Substitutions in a minibinder against an HTH domain-containing protein

The target is a helix-turn-helix (HTH) domain-containing protein from Pseudomonadota, and the starting design is a helical minibinder of 73 residues. All structures here are computed, and each outcome reflects how a prediction rates the variant's interface, with nothing measured.

Target sequence: MKRIEIEVVNPKQEQAHLLNWASNLDKGHKGKAATPKLRFASYKVLHSMLTEKRMALLEYVANNQGLSIRQLAIELERDYKNVYDDVQRLMSIGLIEVQNATLYVPYDEIDIRKTLRASV

Starting design: SERFKKAIEVFKDLAEKLDDEIIKKKLEELPSKSDEEIEKVFRELFKRIVEKYPNNEKLWNYHSLDKLKALLQ

Predicted complex (target, then binder):
Amino acid sequence: MKRIEIEVVNPKQEQAHLLNWASNLDKGHKGKAATPKLRFASYKVLHSMLTEKRMALLEYVANNQGLSIRQLAIELERDYKNVYDDVQRLMSIGLIEVQNATLYVPYDEIDIRKTLRASV
Amino acid sequence: SERFKKAIEVFKDLAEKLDDEIIKKKLEELPSKSDEEIEKVFRELFKRIVEKYPNNEKLWNYHSLDKLKALLQ
């Protein structure tokens, strides 16, 4: 089962972590192998990207792979331009991929986490 | 190398999204540099992006920075 982690992080803490990571590379210290995770700077940003309609679209594609964007819009009974925009947004963050002009979701499960306490 | 080509592509995309001419200029200088010099430039550009644009809404998330971390190791 392929899973992606989605996090809301504290921007100041993330900035500090990124700068510390880069400083370790300058010293020749080998950084940890980083598997990309989808991280957002705030709940507002996460919600604006992963809207209710986009999450519904994502789930539909995951259960009906192999559709074109045009076919997807017909199936969802939604405007083509809006579906196209939603697909492009989800592709930009890696939740939808295109192969042979058809749509796929590379993950079986999403795990959304929000850190409430700003300690590290 | 293939890793450097991928990193250049990510930095070019970021430079356009951020409208950052310094990143664009630094990327244009890379063909004349050794691999060690190129890696140093990549680290400098990474630090610049993190320091100058910590909450840039144009990035929406940290996805591009995570790609760079994987490529710069």

The binder's third helix lies along a target helix. Binder Phe46 and Val50 cover target Gln15, Leu18, Leu19, Trp21 and Ala22, while binder Arg43 and Lys47 form salt bridges with target Asp26. The following loop and fourth helix reach the target strand around Arg39. This design is the first running best. Substitutions are always in the binder.

Step 1. His63 to Pro changes a loop residue that rests against target Ile93. The variant scores below the running best. Proline still meets Ile93, and other loop contacts appear, but binder Arg43 packs less against target Asp26. Proline restricts the backbone and cannot donate hydrogen bonds, which may suit this loop poorly.

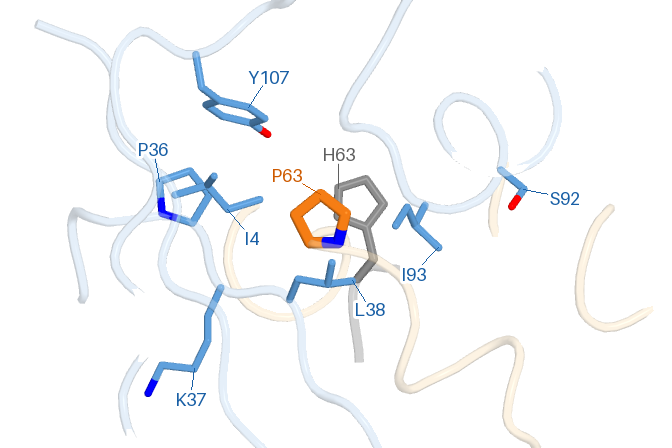
His63 to Pro near target Leu38 and Ile93, with the old side chain gray, the new one orange and target residues blue. Here and below, any dashes link polar atoms that lie close in one sampled model; some don't hold up in repeat predictions, and the text doesn't count them.

Step 2. Lys17 to Val, in the first helix and without steady target contact, comes with Asp66 to Thr in the fourth, where aspartate touches target Pro36 and pairs with Arg39. Together they score below the running best. Threonine hydrogen-bonds to the backbone of target Lys37, but the salt bridge is gone. Losing that charge pair is a plausible cost, though neither substitution is tested alone.

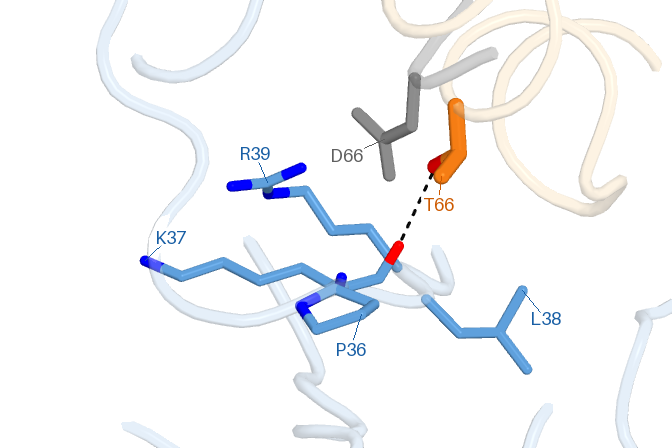
Asp66 to Thr beside target Pro36, Lys37 and Arg39.

Step 3. Leu72 to Glu replaces a fourth-helix residue that only grazes target Trp21 and Leu25. The result scores below the running best. Glutamate actually packs more steadily on both, but a charge beside these hydrophobic side chains probably gives up favorable contact with water.

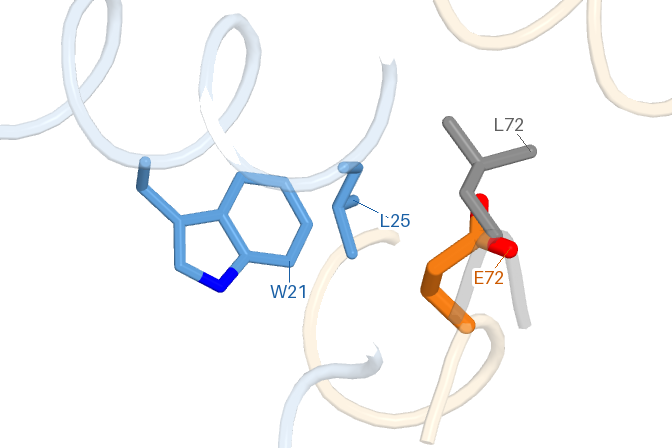
Leu72 to Glu beside target Trp21 and Leu25.

Step 4. Arg43 to Lys is paired with Asp66 to Thr. The arginine touches target Leu25 and Asp26, and the aspartate touches Pro36 and Arg39. This pair scores below the running best. Lys43 keeps the bridge to Asp26 but leaves Leu25, while Thr66 turns to target Lys37. Both Asp66's bridge and that of binder Lys47 disappear, so weaker charge pairing may be responsible.

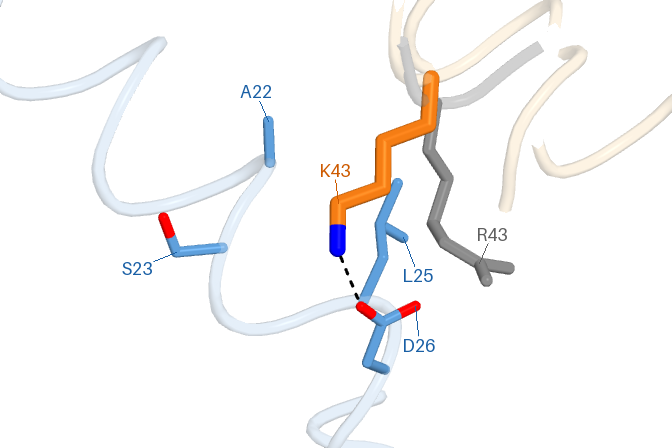
Arg43 to Lys near target Leu25 and Asp26.

Step 5. Lys69 to Gln alters a fourth-helix residue lying against target Trp21. The variant scores above the running best and takes its place. Glutamine keeps that contact and hydrogen-bonds to target Arg39, which a positive lysine would tend to repel. In the loop, binder Trp60 gains target Pro11 and Arg39, and His63 bonds to the Arg39 backbone. A neutral, polar side chain seems to let this region settle.

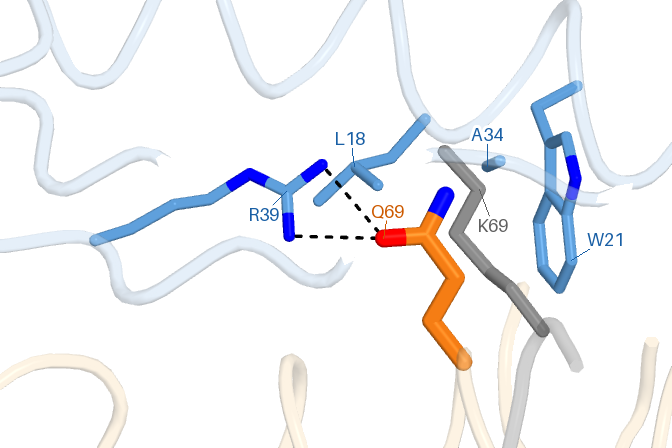
Lys69 to Gln near target Trp21 and Arg39.

Step 6. Arg43 to Lys now accompanies Lys67 to Phe. Arg43 lies on target Leu25 and bridges to Asp26, while Lys67, in the fourth helix, brushes target Ser92. The combination scores far below the running best. Lys43 retains only Leu25, and the phenylalanine finds no steady partner. The lost bridge and a possibly exposed aromatic ring could both contribute.

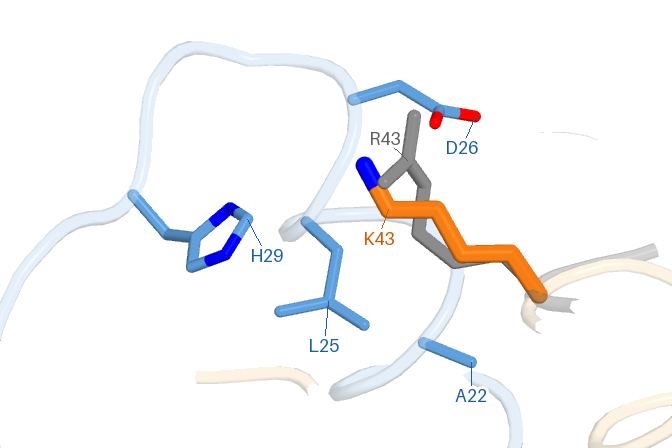
Arg43 to Lys near target Ala22, Leu25 and Asp26.

Step 7. Arg43 to Trp changes the same partner of target Leu25 and Asp26, and Asn61 to Gln changes a loop residue just within reach of target Val45. The design scores below the running best. Tryptophan covers both old partners but cannot form a salt bridge, and Gln61 has no steady contact. Bulk may be a poor replacement for charge here, though the effects are entangled.

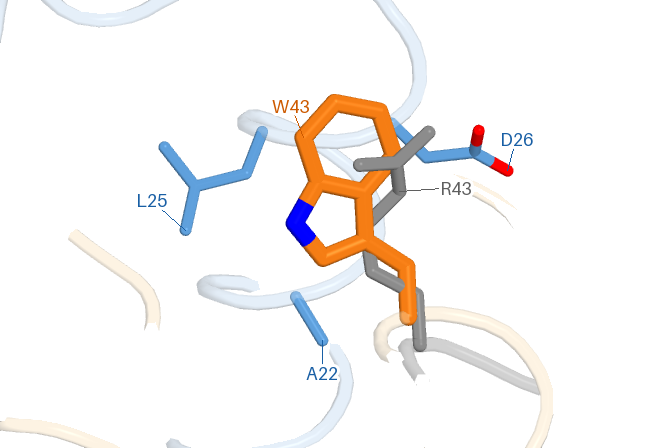
Arg43 to Trp beside target Leu25 and Asp26.

Step 8. His63 to Ser comes with Gln73 to Trp. In the running best, His63 touches target Leu38, Phe40 and Ile93 and bonds to the Arg39 backbone, while the terminal Gln73 skims Trp21 and Ala34. The variant scores far below the running best. Trp73 settles on target Trp21 and Leu25, but serine keeps only faint contacts. The binder shifts, and its Phe46 loses target Leu18 and Ala22. Either a shrunken anchor or a bulky terminus could be disturbing the fit.

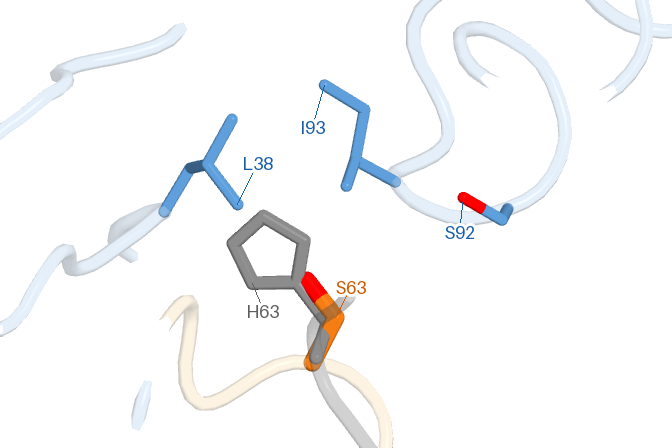
His63 to Ser near target Leu38, Ser92 and Ile93, with the old binder laid onto the new pose.

Step 9. Val10 to Asn changes a first-helix residue with no steady target contact. It scores below the running best. Asparagine makes no contact either, so the interface offers no explanation. A polar side chain that favors helices poorly might unsettle the binder's own fold.

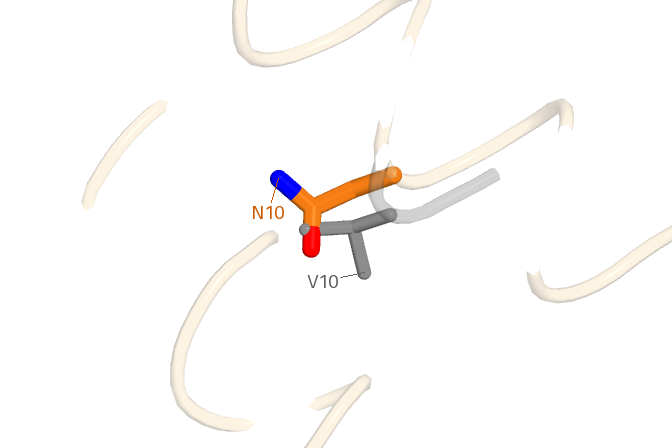
Val10 to Asn, with no target residue close enough to draw.

Step 10. Val50 to Met is combined with Lys67 to Ala. Val50 sits on target Gln15, Leu18 and Leu19, with a backbone hydrogen bond to Gln15, and Lys67 lightly touches Ser92. The pair scores below the running best. Methionine preserves valine's contacts, and alanine has no steady ones. These small differences leave the cause unclear.

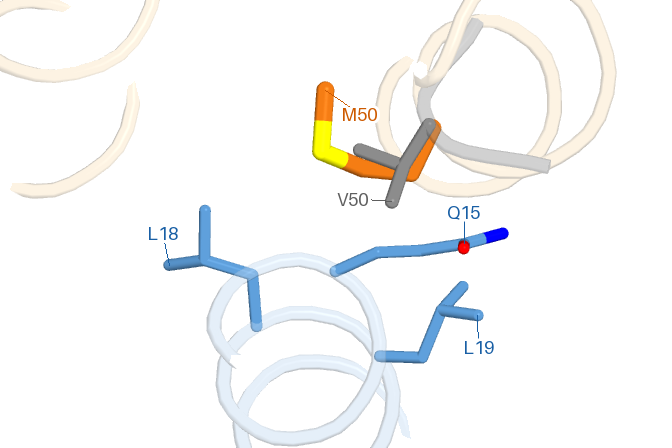
Val50 to Met against target Gln15, Leu18 and Leu19.

Step 11. Tyr62 to Leu replaces a loop residue that touched the target in the starting design but has no steady contact in the running best. The two designs score about level, and tyrosine stays. Leucine also remains clear of the target, which probably explains the indifference in this loop arrangement.

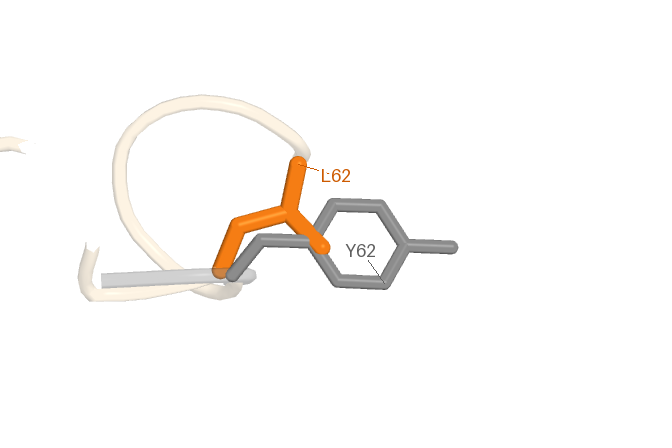
Tyr62 to Leu, with no target residue near enough to show.

Step 12. Arg43 to Lys, beside target Leu25 and Asp26, is joined by Glu51 to Lys. Glu51, in the third helix, touches target Leu19 and bonds to Gln15 through its backbone. The variant scores below the running best. Lys43 bridges to Asp26 but leaves Leu25, and Lys51 keeps only Leu19. The pose moves, and binder Lys47 loses its bridge, suggesting a looser fit along the helix.

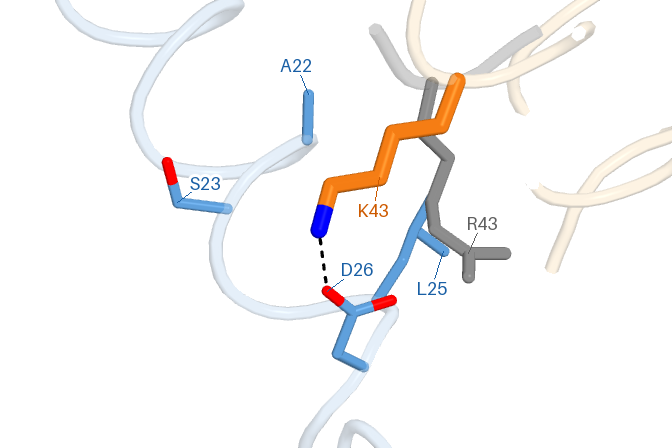
Arg43 to Lys near target Ala22, Leu25 and Asp26.

Step 13. Leu72 to Val shortens the residue at the fringe of target Trp21 and Leu25. This scores below the running best. Valine makes no steady contact, and binder Arg43 packs less on target Asp26. Taken with step 3, this suggests the position needs both leucine's reach and its hydrophobicity.

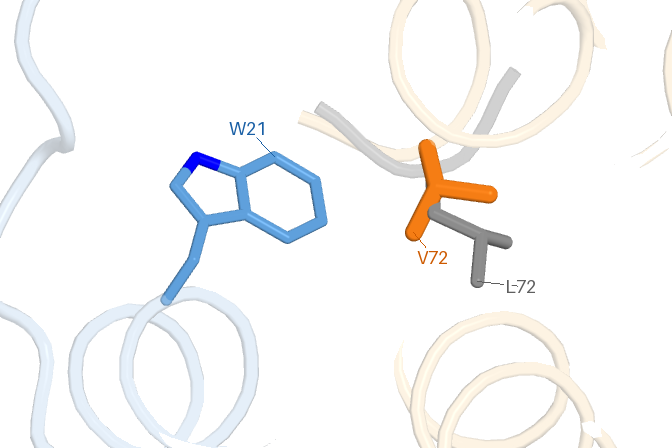
Leu72 to Val near target Trp21.

Step 14. Asn61 to Gln and His63 to Asn change the loop together. Asn61 grazes target Val45, while His63 contacts Leu38, Phe40, Ile93 and the Arg39 backbone. The design scores below the running best. Gln61 makes only glancing contacts, Asn63 keeps just Leu38 and Ile93, and binder Asp66 stops packing on Leu38 and Arg39. A reduced hold on the target strand is a likely cause.

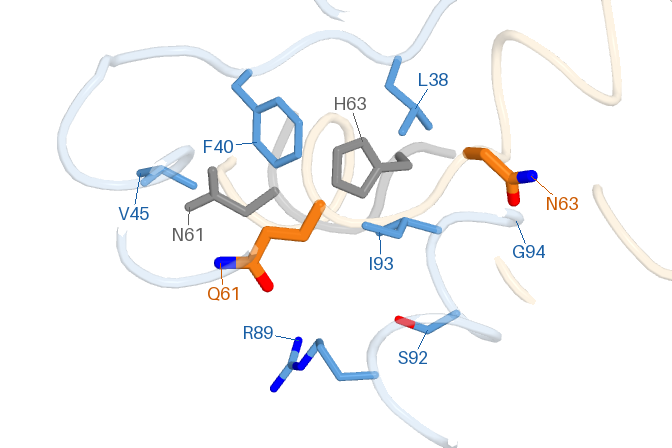
His63 to Asn and Asn61 to Gln near target Leu38, Phe40, Val45 and Ile93.

Step 15. Asn56 to Asp adds a charge at a loop position without steady target contact. The variant scores roughly even with the running best and is not kept. Aspartate also stays off the target, so the charge seems tolerated, although binder His63 loses target Ile93.

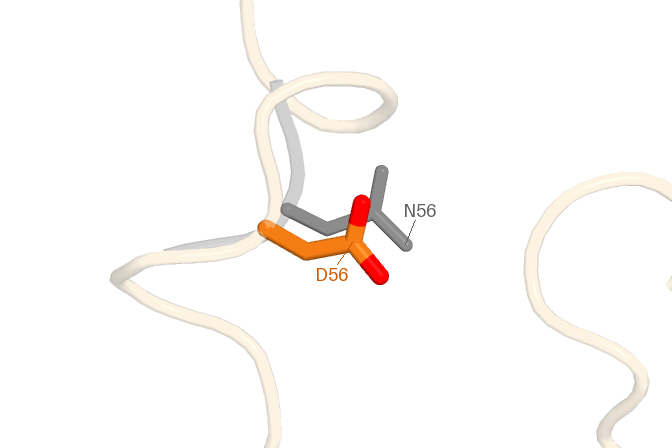
Asn56 to Asp, with no target residue close enough to draw.

Step 16. Glu51 to Asp shortens the residue touching target Leu19 and Gln15, and Leu65 to Ala trims a fourth-helix residue that brushes target Leu18. Together they score far below the running best. Asp51 keeps the backbone bond but loses Leu19, and Ala65 still grazes Leu18. The pose shifts, and binder Trp60 leaves target Pro11, Glu14 and Arg39. Leu65 may support the loop, but it is not tested alone.

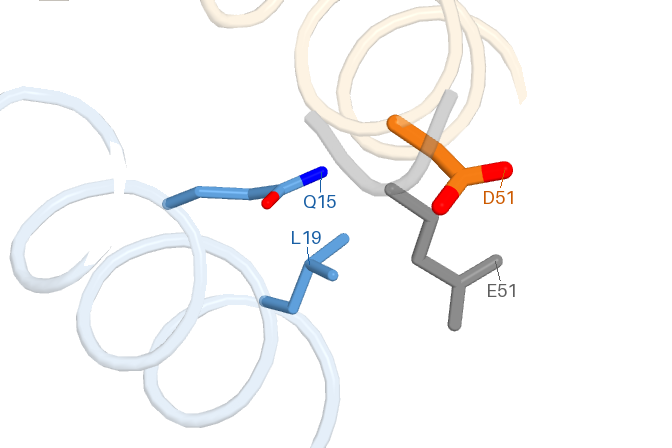
Glu51 to Asp near target Gln15 and Leu19.

Step 17. Glu51 to Trp puts a large ring at the same position by target Gln15 and Leu19. It scores about the same as the running best, so glutamate stays. The backbone bond survives while the Leu19 contact goes. That contact therefore seems dispensable, and its loss alone is unlikely to explain step 16.

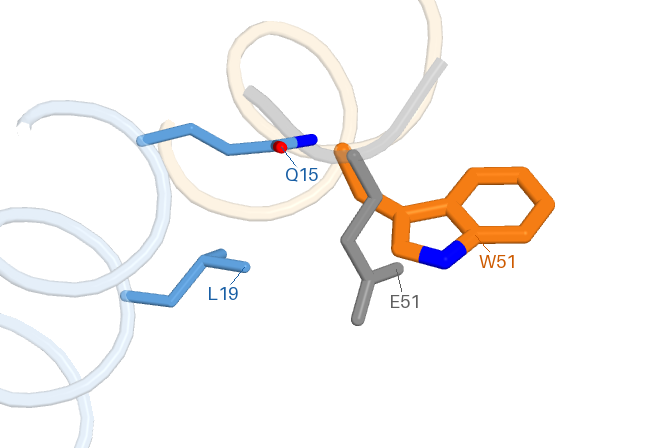
Glu51 to Trp near target Gln15 and Leu19.

Step 18. Lys17 to Val and Leu18 to Phe change neighbors in the binder's first helix, neither in steady contact with the target. The pair scores above the running best and replaces it. The new residues also stay off the target, but the loop rearranges. Binder Trp60 trades target Arg39 for Gln15, Asn61 bonds to the Ala41 backbone, and Tyr62 gains Leu38, while His63 gives up Phe40 and its bond to Arg39. Altered packing within the binder may reposition the loop, though neither substitution can be credited alone.

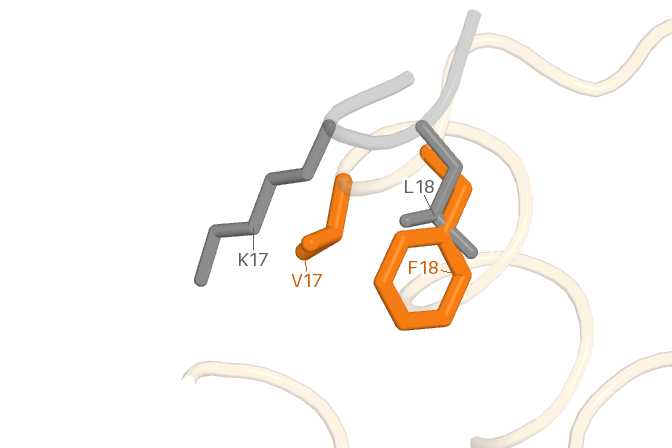
Lys17 to Val and Leu18 to Phe, with no target residue near enough to show.

The overall best carries Lys69 to Gln, Lys17 to Val and Leu18 to Phe. It scores far above the starting design, and its interface is predicted with confidence.

Final design: SERFKKAIEVFKDLAEVFDDEIIKKKLEELPSKSDEEIEKVFRELFKRIVEKYPNNEKLWNYHSLDKLQALLQ

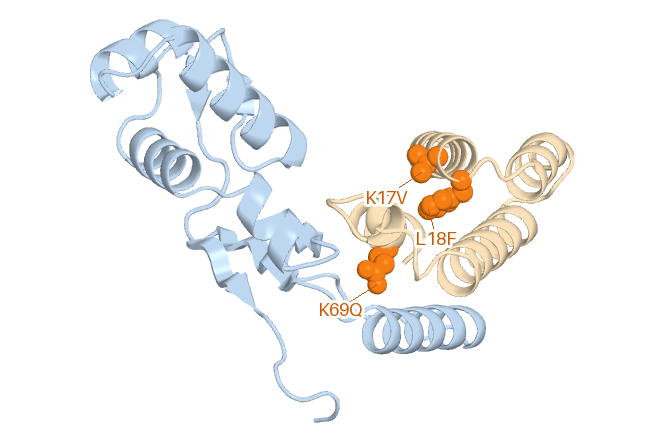
The final complex, with the target pale blue, the binder pale orange and side chains that differ from the start as orange spheres.

Against the target helix, the predictions favor hydrophobic side chains, here binder Phe46 and Val50, over target Leu18, Leu19, Trp21 and Ala22. Beside them, binder Arg43 and Lys47 supply positive charges for target Asp26. Every variant replacing Arg43 scores lower, although each carries a second substitution. At binder position 69, between target Trp21 and Arg39, neutral glutamine is preferred to lysine.

Along the target strand, the favored design combines aromatic packing with hydrogen bonds to the backbone. Binder Trp60 covers the patch around target Pro11 and Gln15, and Tyr62 now lies on Leu38, Phe40, Met49 and Ile93. Binder Asn61, Tyr62, His63 and Asp66 bond to the backbone at target Ala41, Arg39 and Lys37.

The predictions disfavor proline at binder position 63, a charged or shorter residue at 72, and asparagine at 10. Paired substitutions also suggest caution about shrinking His63 or Leu65, or removing the charge of Asp66. Binder positions 51 and 56 appear more tolerant, while the first helix can influence the predicted interface without touching the target.